The starting design is a 71-residue helical minibinder, and its target is a DUF4440 domain-containing protein.

Starting design: DPEADAVAQTLLNFVRSSPGMKDAPADELEPRLRDLIARVQKYPPFRPTDEEVAAVRAGAERLIEEERRAE

Target: MNKFLATPLTALVFGLARQLAVAQQPDTLKDRQALALLVTNYENAWNRHDAQGLAAQYHPDATWVNWFGAYSKGRPDIQAHYATVHGTYFKTSHYYTRSVEDLTFVKPDVAIMHVRTGLSGDTRYPNQTFEFRRTLVLTKRNGTWGILAGQNAKLNDGIK

The predicted pose of the binder on its target:
């Protein structure tokens, strides 16, 4: 199809796609509860030390930056990293969700969430509890929410 | 309330997907479902309105009663 013939068809398809996206309800109860399950699943998988269950919270093409600044690209890389740390210094760690600070639907299928979490039982620091703020960019694909990108920030002293 | 019923069913399906829960009877499902509902509703960004909370709980109660009758 040459450029002249494609222009009106492209505009029509684009307009229909916009109408369908606008008709979709944002931040529904169903979406909020699915995202709450994602937070629950992550905590449960961590405490089982289940690298596959942790990685399942991410889309296949997701990226992640951990509290040391290490960069993981793709679910297989994310899973391998979790397998390494849960086989070593997180093997007996305890992870908990302190709070969910906010949830913003940028679009009906795109959300940003900030989650406060904590960790004890890192064998490198056996008497310390660390607290974090996770920034999560989440997308819904084929009815399923997953992490697309995010970063875990360790909180400094005086933040509990 | 169709949305609340769909949420309750999703939460029940999640409970059944846990180890050992696939064929669990209603008496084992109910406390786990109740706990899960409380956990997914406790954080303010996820918290439904009072009406939505009641609707999800009512949907869950109906699903558990259906499980009991099928036993």
């Amino acid at each position: 199809m040459n450029k002249f013939l494609a222009t009106p068809l492209t505009a029509l398809v684009f307009g229909l796609a916009r109408q369908l996206a606008v008709a979709q309800q944002p931040d529904t109860l169903k979406d909020r509860q699915a995202l709450a399950l994602l937070v629950t699943n992550y905590e449960n998988a961590w405490n089982r030390h289940d690298a596959q269950g942790l990685a399942a919270q991410y889309h296949p093409d997701a990226t992640w930056v951990n509290w040391f600044g290490a960069y993981s690209k793709g679910r297989p890389d994310i899973q391998a990293h979790y397998a390494t740390v849960h086989g070593t210094y997180f093997k007996t760690s305890h992870y908990y969700t302190r709070s969910v600070e906010d949830l913003t639907f940028v679009k009906p299928d795109v959300a940003i969430m900030h989650v406060r979490t904590g960790l004890s039982g890192d064998t490198r620091y056996p008497n310390q509890t660390f607290e974090f703020r996770r920034t999560l960019v989440l997308t819904k694909r084929n009815g399923t929410w997953g992490i697309l990108a995010g970063q875990n920030a360790k909180l400094n002293d005086g933040i509990k | 309330d169709p949305e609340a019923d769909a949420v309750a069913q999703t939460l029940l399906n999640f409970v059944r997907s846990s180890p050992g829960m696939k064929d669990a009877p209603a008496d084992e499902l109910e406390p786990r479902l109740r706990d899960l509902i409380a956990r997914v509703q406790k954080y303010p960004p996820f918290r439904p309105t009072d009406e939505e909370v009641a609707a999800v709980r009512a949907g869950a109660e109906r699903l558990i009663e259906e499980e009991r009758r099928a036993e």

The binder's first two helices lie against a target helix that includes Leu29, Gln33, Leu37 and Asn44. The following binder loop carries Tyr43, Pro45 and Phe46 toward the target's strands, with Phe46 lodged between helix and sheet. From the binder's third helix, Glu52 forms a salt bridge with target Arg32. All structures and effects on binding here are computed, not measured.

Each mutant is made from the best design so far, called the incumbent, and compared with it.

Q: I'm tempted to drop Pro48Phe from the panel. Would that mean missing a better binder?

A: Yes, keep it; it is predicted to bind far better. Proline in this binder loop touches only target Leu29, while phenylalanine also reaches Arg32, Gln33 and Ala36. The large ring probably helps by covering more of the target helix. This mutant becomes the incumbent.

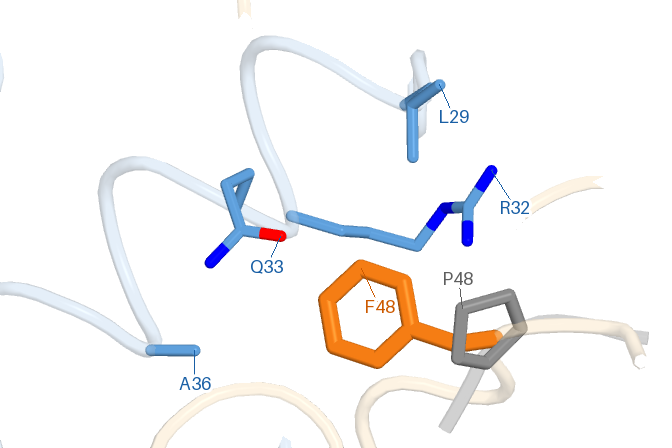
Pro48Phe, with the old side chain gray, the new one orange, and target Leu29, Arg32, Gln33 and Ala36 blue. Dashes in these pictures mark polar contacts in a single prediction; the text goes by what most predictions agree on, which may be fewer bonds.

Q: Does Arg39Gln raise, lower or preserve binding to the target?

A: It lowers predicted binding sharply. Arginine on the binder's second helix hydrogen-bonds to target Asn44, whereas glutamine in this mutant only grazes target Thr40. Losing that bond is a likely cause, though the binder loop also loses contacts with target Asp27 and Arg32.

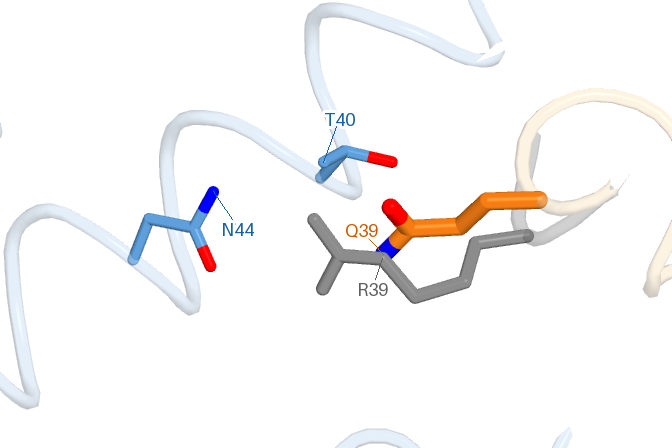
Arg39Gln beside target Thr40 and Asn44.

Q: Which label fits Phe46Ile: beneficial, detrimental or neutral?

A: Detrimental, and the predicted loss is large. The binder's Phe46 sits among target Arg32, Leu35, Ala36, Val100, Leu103 and Met113, a mostly hydrophobic pocket. The smaller, branched isoleucine presumably cannot fill it, but the mutant has no reliable modelled placement in which to check.

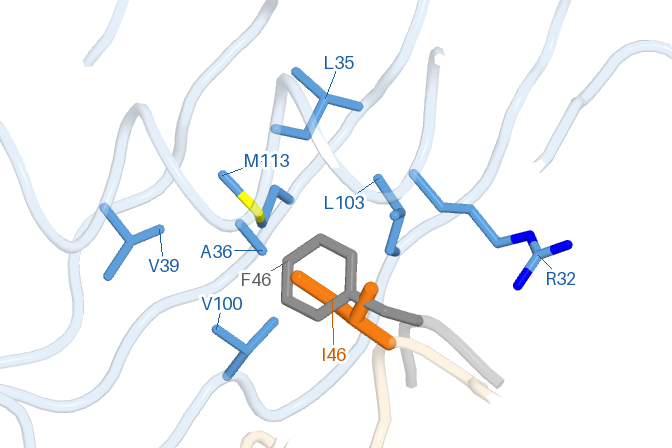
Phe46Ile among target residues including Leu35, Val100, Leu103 and Met113.

Q: True or false: would the Tyr43His mutant outperform the incumbent?

A: False; it is predicted to fall far short. Tyrosine in the binder loop spans target Val39, Thr97, Ser99 and Val100, and histidine retains only Val100. The smaller, more polar ring seems unable to cover this surface.

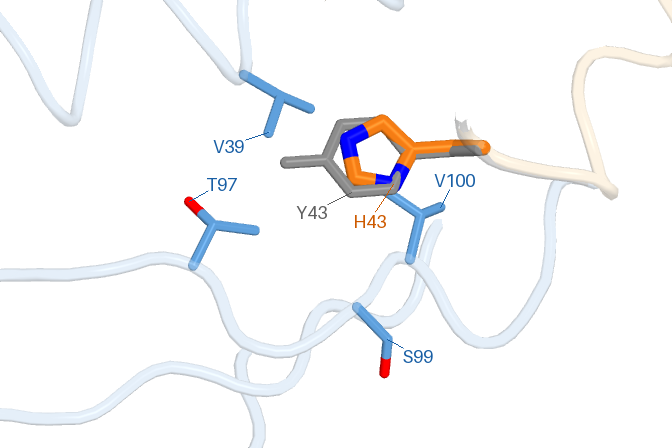
Tyr43His with target Val39, Thr97, Ser99 and Val100.

Q: In your opinion, does Glu52Thr push affinity up or down?

A: Down, by a wide computed margin. Threonine on the binder's third helix still rests against target Leu29, but it cannot make glutamate's salt bridge to target Arg32. Contacts also shift along the binder's first helix, yet the missing charge pair is the simplest explanation.

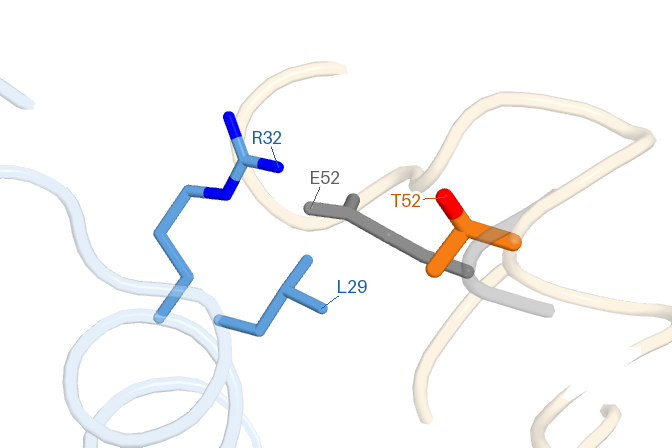
Glu52Thr next to target Leu29 and Arg32.

Q: Should I expect Glu3His, Val7Glu and Phe48Val together to boost binding?

A: No, expect a steep decline. In the incumbent's first helix, Glu3 hydrogen-bonds to the backbone of target Leu29 and Lys30, and Val7 leans on both. The binder's Phe48 covers the adjoining surface. The swaps remove an acid, put a charge at a nonpolar contact and shrink the ring to a small branch. The mutant cannot be placed with confidence, and no single swap can be blamed.

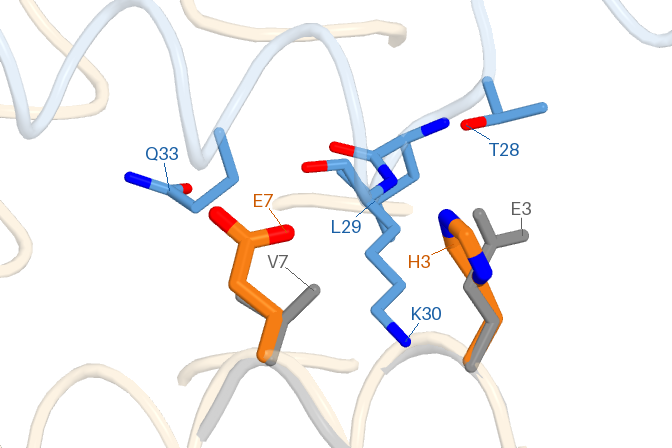
Val7Glu and Glu3His, laid onto the incumbent's pose, near target Thr28, Leu29, Lys30 and Gln33.

Q: If I leave Phe14Asn off the panel, do I miss a better binder?

A: Yes; predicted binding improves greatly. Phenylalanine on the binder's first helix lies against target Leu37 and Asn41. Asparagine keeps the Leu37 contact and hydrogen-bonds to Asn41, suggesting that an amide suits this polar neighbour better than a hydrophobic ring does. The swap joins Pro48Phe in the incumbent.

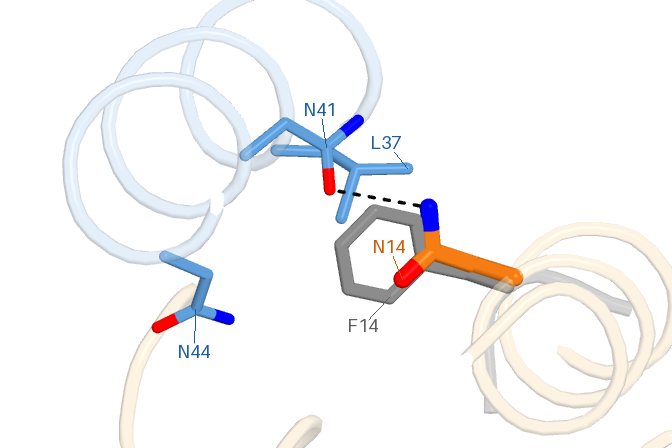
Phe14Asn facing target Leu37, Asn41 and Asn44.

Q: Is binding raised, lowered or preserved by Pro19Ala?

A: Lowered, and heavily so in the prediction. Pro19, in the loop after the binder's first helix, rests against target Arg48. With alanine, no trustworthy arrangement of the complex emerges. Proline restricts the backbone and may hold this loop in shape, but its small contact alone does not explain so large a loss.

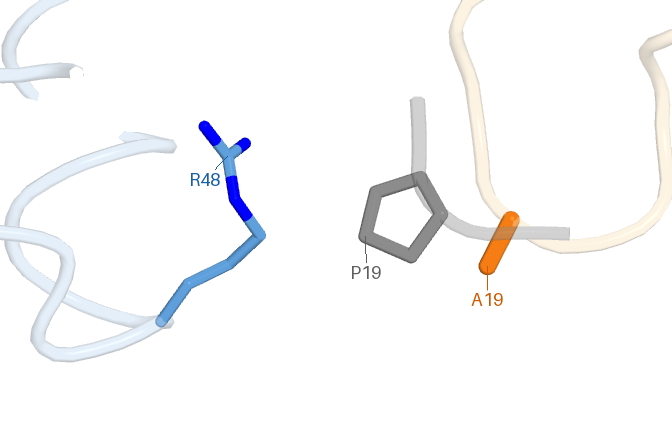
Pro19Ala beside target Arg48.

Q: Is the combination of Asn14Asp, Gln41Ile and Arg47Val beneficial, detrimental or neutral?

A: It is predicted to be strongly detrimental. In the incumbent, Asn14 hydrogen-bonds to target Asn41, Gln41 on the second helix brushes target Gln33, and Arg47 in the loop pairs with target Asp27. Aspartate lacks the amide's hydrogen-bond donor, and valine cannot form a salt bridge. The mutant's position on the target is too uncertain to interpret, and the effects of the swaps cannot be separated.

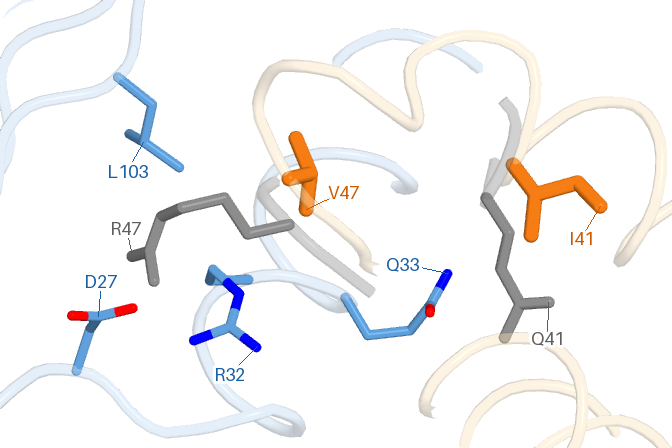
Arg47Val and Gln41Ile with target Asp27, Arg32, Gln33 and Leu103.

Q: The Leu11Ile mutant would outperform the incumbent: true or false?

A: False; it is expected to underperform. Leucine on the binder's first helix touches target Gln33 and Leu37, while isoleucine reaches only Gln33. The two are the same size, so branching closer to the backbone probably costs the hydrophobic contact.

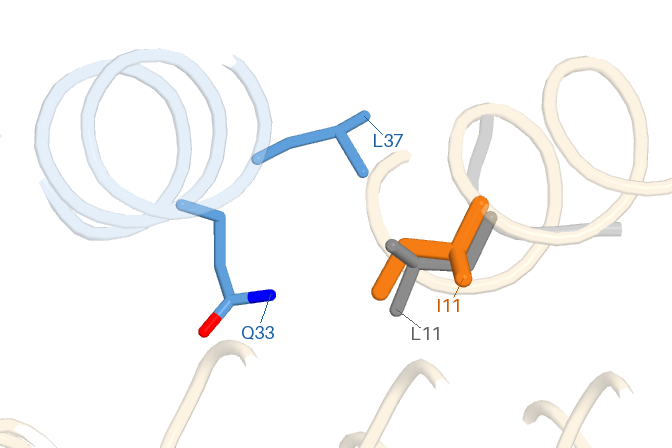
Leu11Ile against target Gln33 and Leu37.

Q: I'd welcome your view on Glu3Asp. Does affinity go up or down?

A: Neither, it seems from the prediction. Glutamate near the binder's N-terminus hydrogen-bonds to target Thr28 and the backbone of Leu29 and Lys30. The shorter aspartate loses those bonds and only skims the surface. They may be worth little at an edge where water competes for them. The incumbent keeps Glu3.

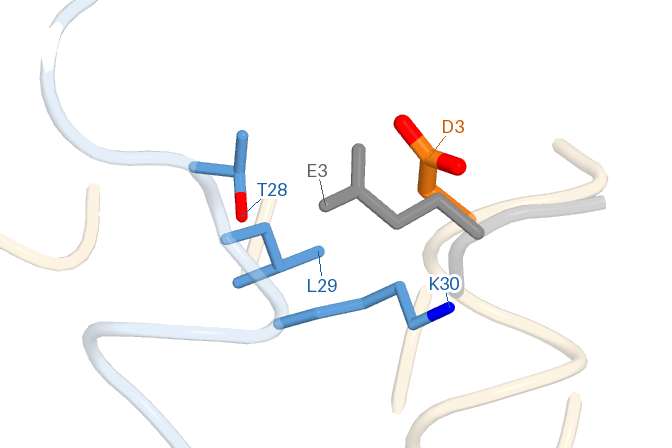
Glu3Asp near target Thr28, Leu29 and Lys30.

Q: Is Glu52Gln likely to boost binding?

A: No, expect a large drop. Glutamine has nearly the shape of glutamate and keeps the contact with target Leu29, but the salt bridge to target Arg32 disappears. Together with the threonine result, this points to negative charge as the useful feature of binder position 52.

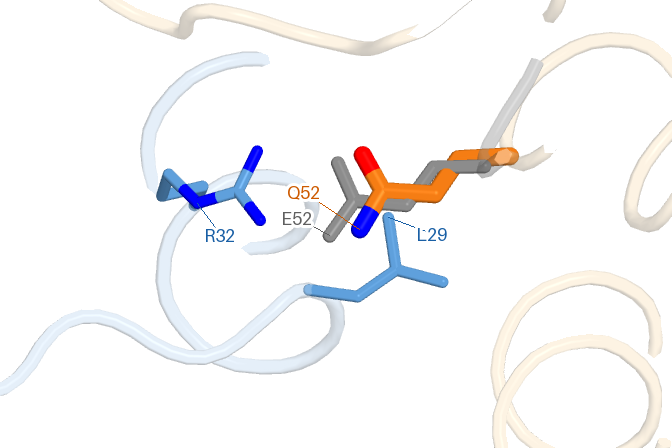
Glu52Gln with target Leu29 and Arg32.

Q: Suppose I drop Phe48Asp. Am I passing over a better binder?

A: No, drop it; predicted binding declines. Aspartate still touches target Leu29, and it forms a salt bridge with Arg32 and a hydrogen bond with Gln33. However, it gives up the ring's broad packing, which extends to target Ala36. The new polar bonds apparently do not repay that loss and the cost of stripping water from a charge.

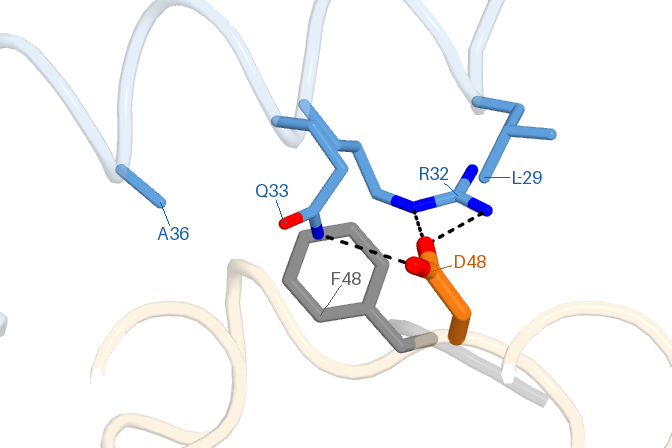
Phe48Asp amid target Leu29, Arg32, Gln33 and Ala36.

Q: Would Phe48Thr raise, lower or preserve binding?

A: It lowers computed binding. Of the target residues beneath the ring, threonine touches only Leu29, as the original proline does. This supports the inference that binder position 48 needs a broad nonpolar face.

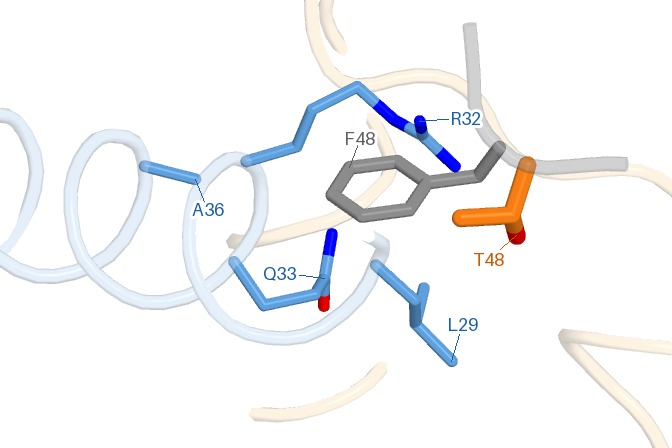
Phe48Thr with target Leu29, Arg32, Gln33 and Ala36.

Q: How would you label Arg47Gly: beneficial, detrimental or neutral?

A: Neutral, as modelled. Glycine loses the binder loop's salt bridge to target Asp27 but keeps the backbone hydrogen bond to target Arg32. It also removes a positive charge close to that same arginine, so lost attraction and relieved repulsion may roughly cancel. Arg47 stays in the incumbent.

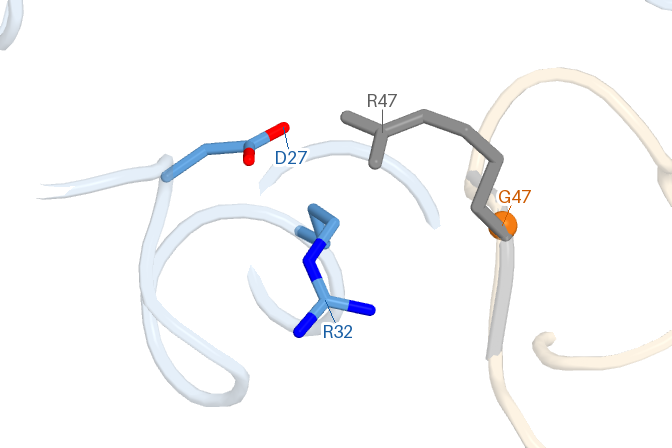
Arg47Gly beside target Asp27 and Arg32.

Q: Tyr43Arg would beat the incumbent at binding the target: true or false?

A: False; it is predicted to do much worse. Arginine leaves tyrosine's contacts with target Thr97 and Val100 for the target helix, where it touches Val39 and hydrogen-bonds to Thr40 and the Ala36 backbone. Binder Arg39 also loses its bond to target Asn44. As with histidine, reduced coverage of the strand is a plausible cause.

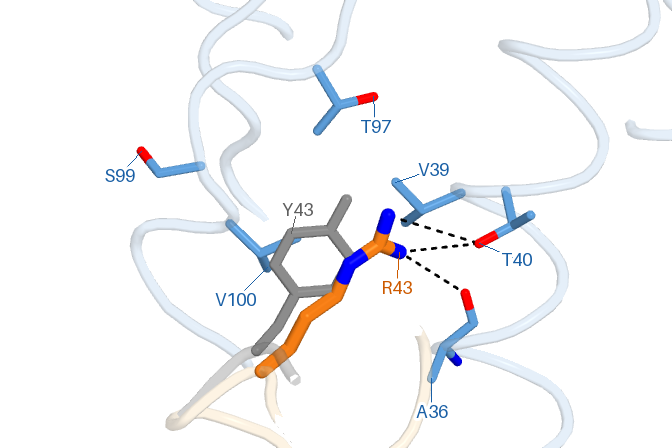
Tyr43Arg with target Ala36, Val39, Thr40, Thr97, Ser99 and Val100.

Q: Which way do you think Arg39Gln, Gln41Phe and Pro45Glu together push affinity?

A: Up, according to the prediction. On the binder's second helix, Gln39 keeps the hydrogen bond to target Asn44 and adds packing against Thr40, while Phe41 settles onto target Gln33, which glutamine hardly reaches. In the binder loop, Glu45 retains target Val100 and trades Asp102 for Glu101.

Arg39Gln alone, in an earlier incumbent, loses the Asn44 bond and fares badly, so its effect seems to depend on its surroundings. No one swap can take the credit here, and all three enter the incumbent.

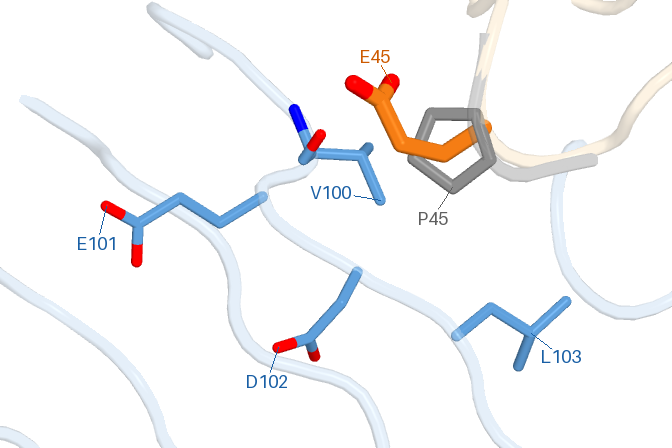
Pro45Glu along target Val100, Glu101, Asp102 and Leu103.

Q: Can I expect a boost from Glu52Met?

A: No, expect a decline. Methionine maintains the contact with target Leu29 but offers no charge to target Arg32. Like threonine and glutamine at this position, it suggests that packing cannot replace the salt bridge.

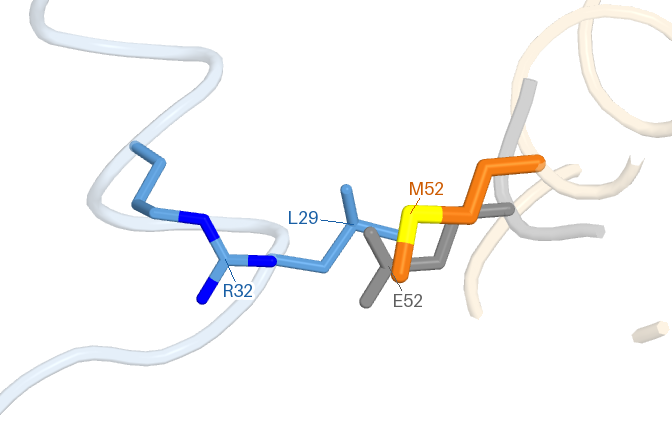
Glu52Met near target Leu29 and Arg32.

Q: Would cutting Leu11Lys from the panel cost me a better binder?

A: No, cut it; modelled binding is weaker. Lysine keeps leucine's contact with target Leu37 and adds a hydrogen bond to target Gln33, so the contacts do not explain the decline. One possibility is the cost of partly burying a charge between the helices.

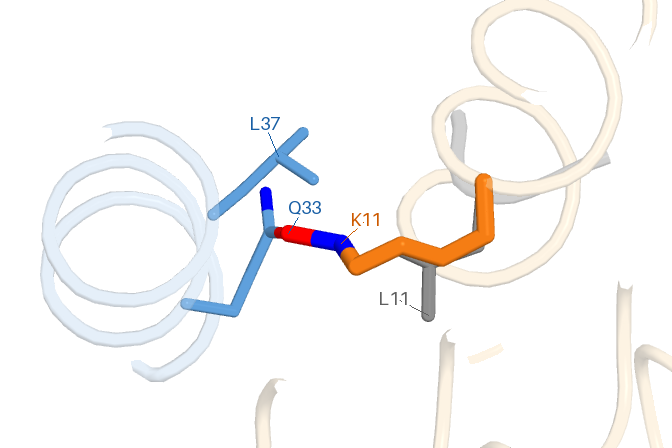
Leu11Lys facing target Gln33 and Leu37.

The best design overall carries Phe14Asn, Arg39Gln, Gln41Phe, Pro45Glu and Pro48Phe. Its interface is modelled with confidence, and it is predicted to bind far better than the starting design.

Final design: DPEADAVAQTLLNNVRSSPGMKDAPADELEPRLRDLIAQVFKYPEFRFTDEEVAAVRAGAERLIEEERRAE

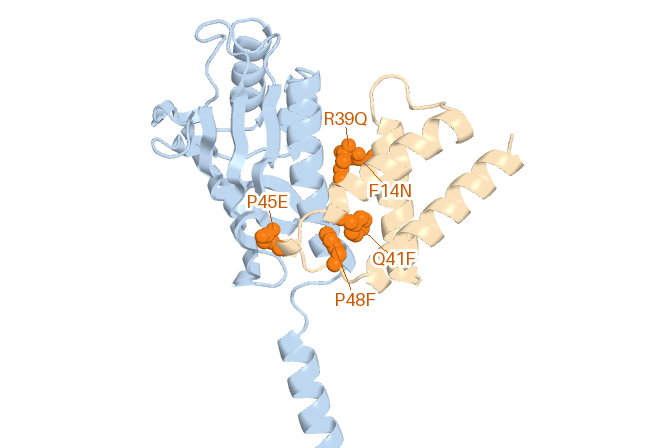
The whole final complex, with the target pale blue, the binder pale orange and the side chains that differ from the start as orange spheres.

For this target, the predictions favor a binder loop with three large aromatic side chains: Phe46 in the pocket between the target's helix and sheet, Tyr43 over target Thr97 and Val100, and Phe48 along the target helix from Leu29 to Ala36. Around them, they favor a negative charge at binder position 52 facing target Arg32, an amide at position 14 bonding to target Asn41, leucine at 11 against target Leu37, and proline at 19. Binder position 39 appears to need a hydrogen bond to target Asn44, supplied by arginine or, alongside Phe41 and Glu45, by glutamine. Binder positions 3 and 47 look more forgiving, accepting aspartate and glycine respectively.

The predictions argue against shrinking the aromatic side chains, neutralizing binder Glu52, or putting isoleucine or lysine at position 11. They also disfavor trading broad nonpolar packing for a charged side chain, even one that makes new hydrogen bonds or a salt bridge.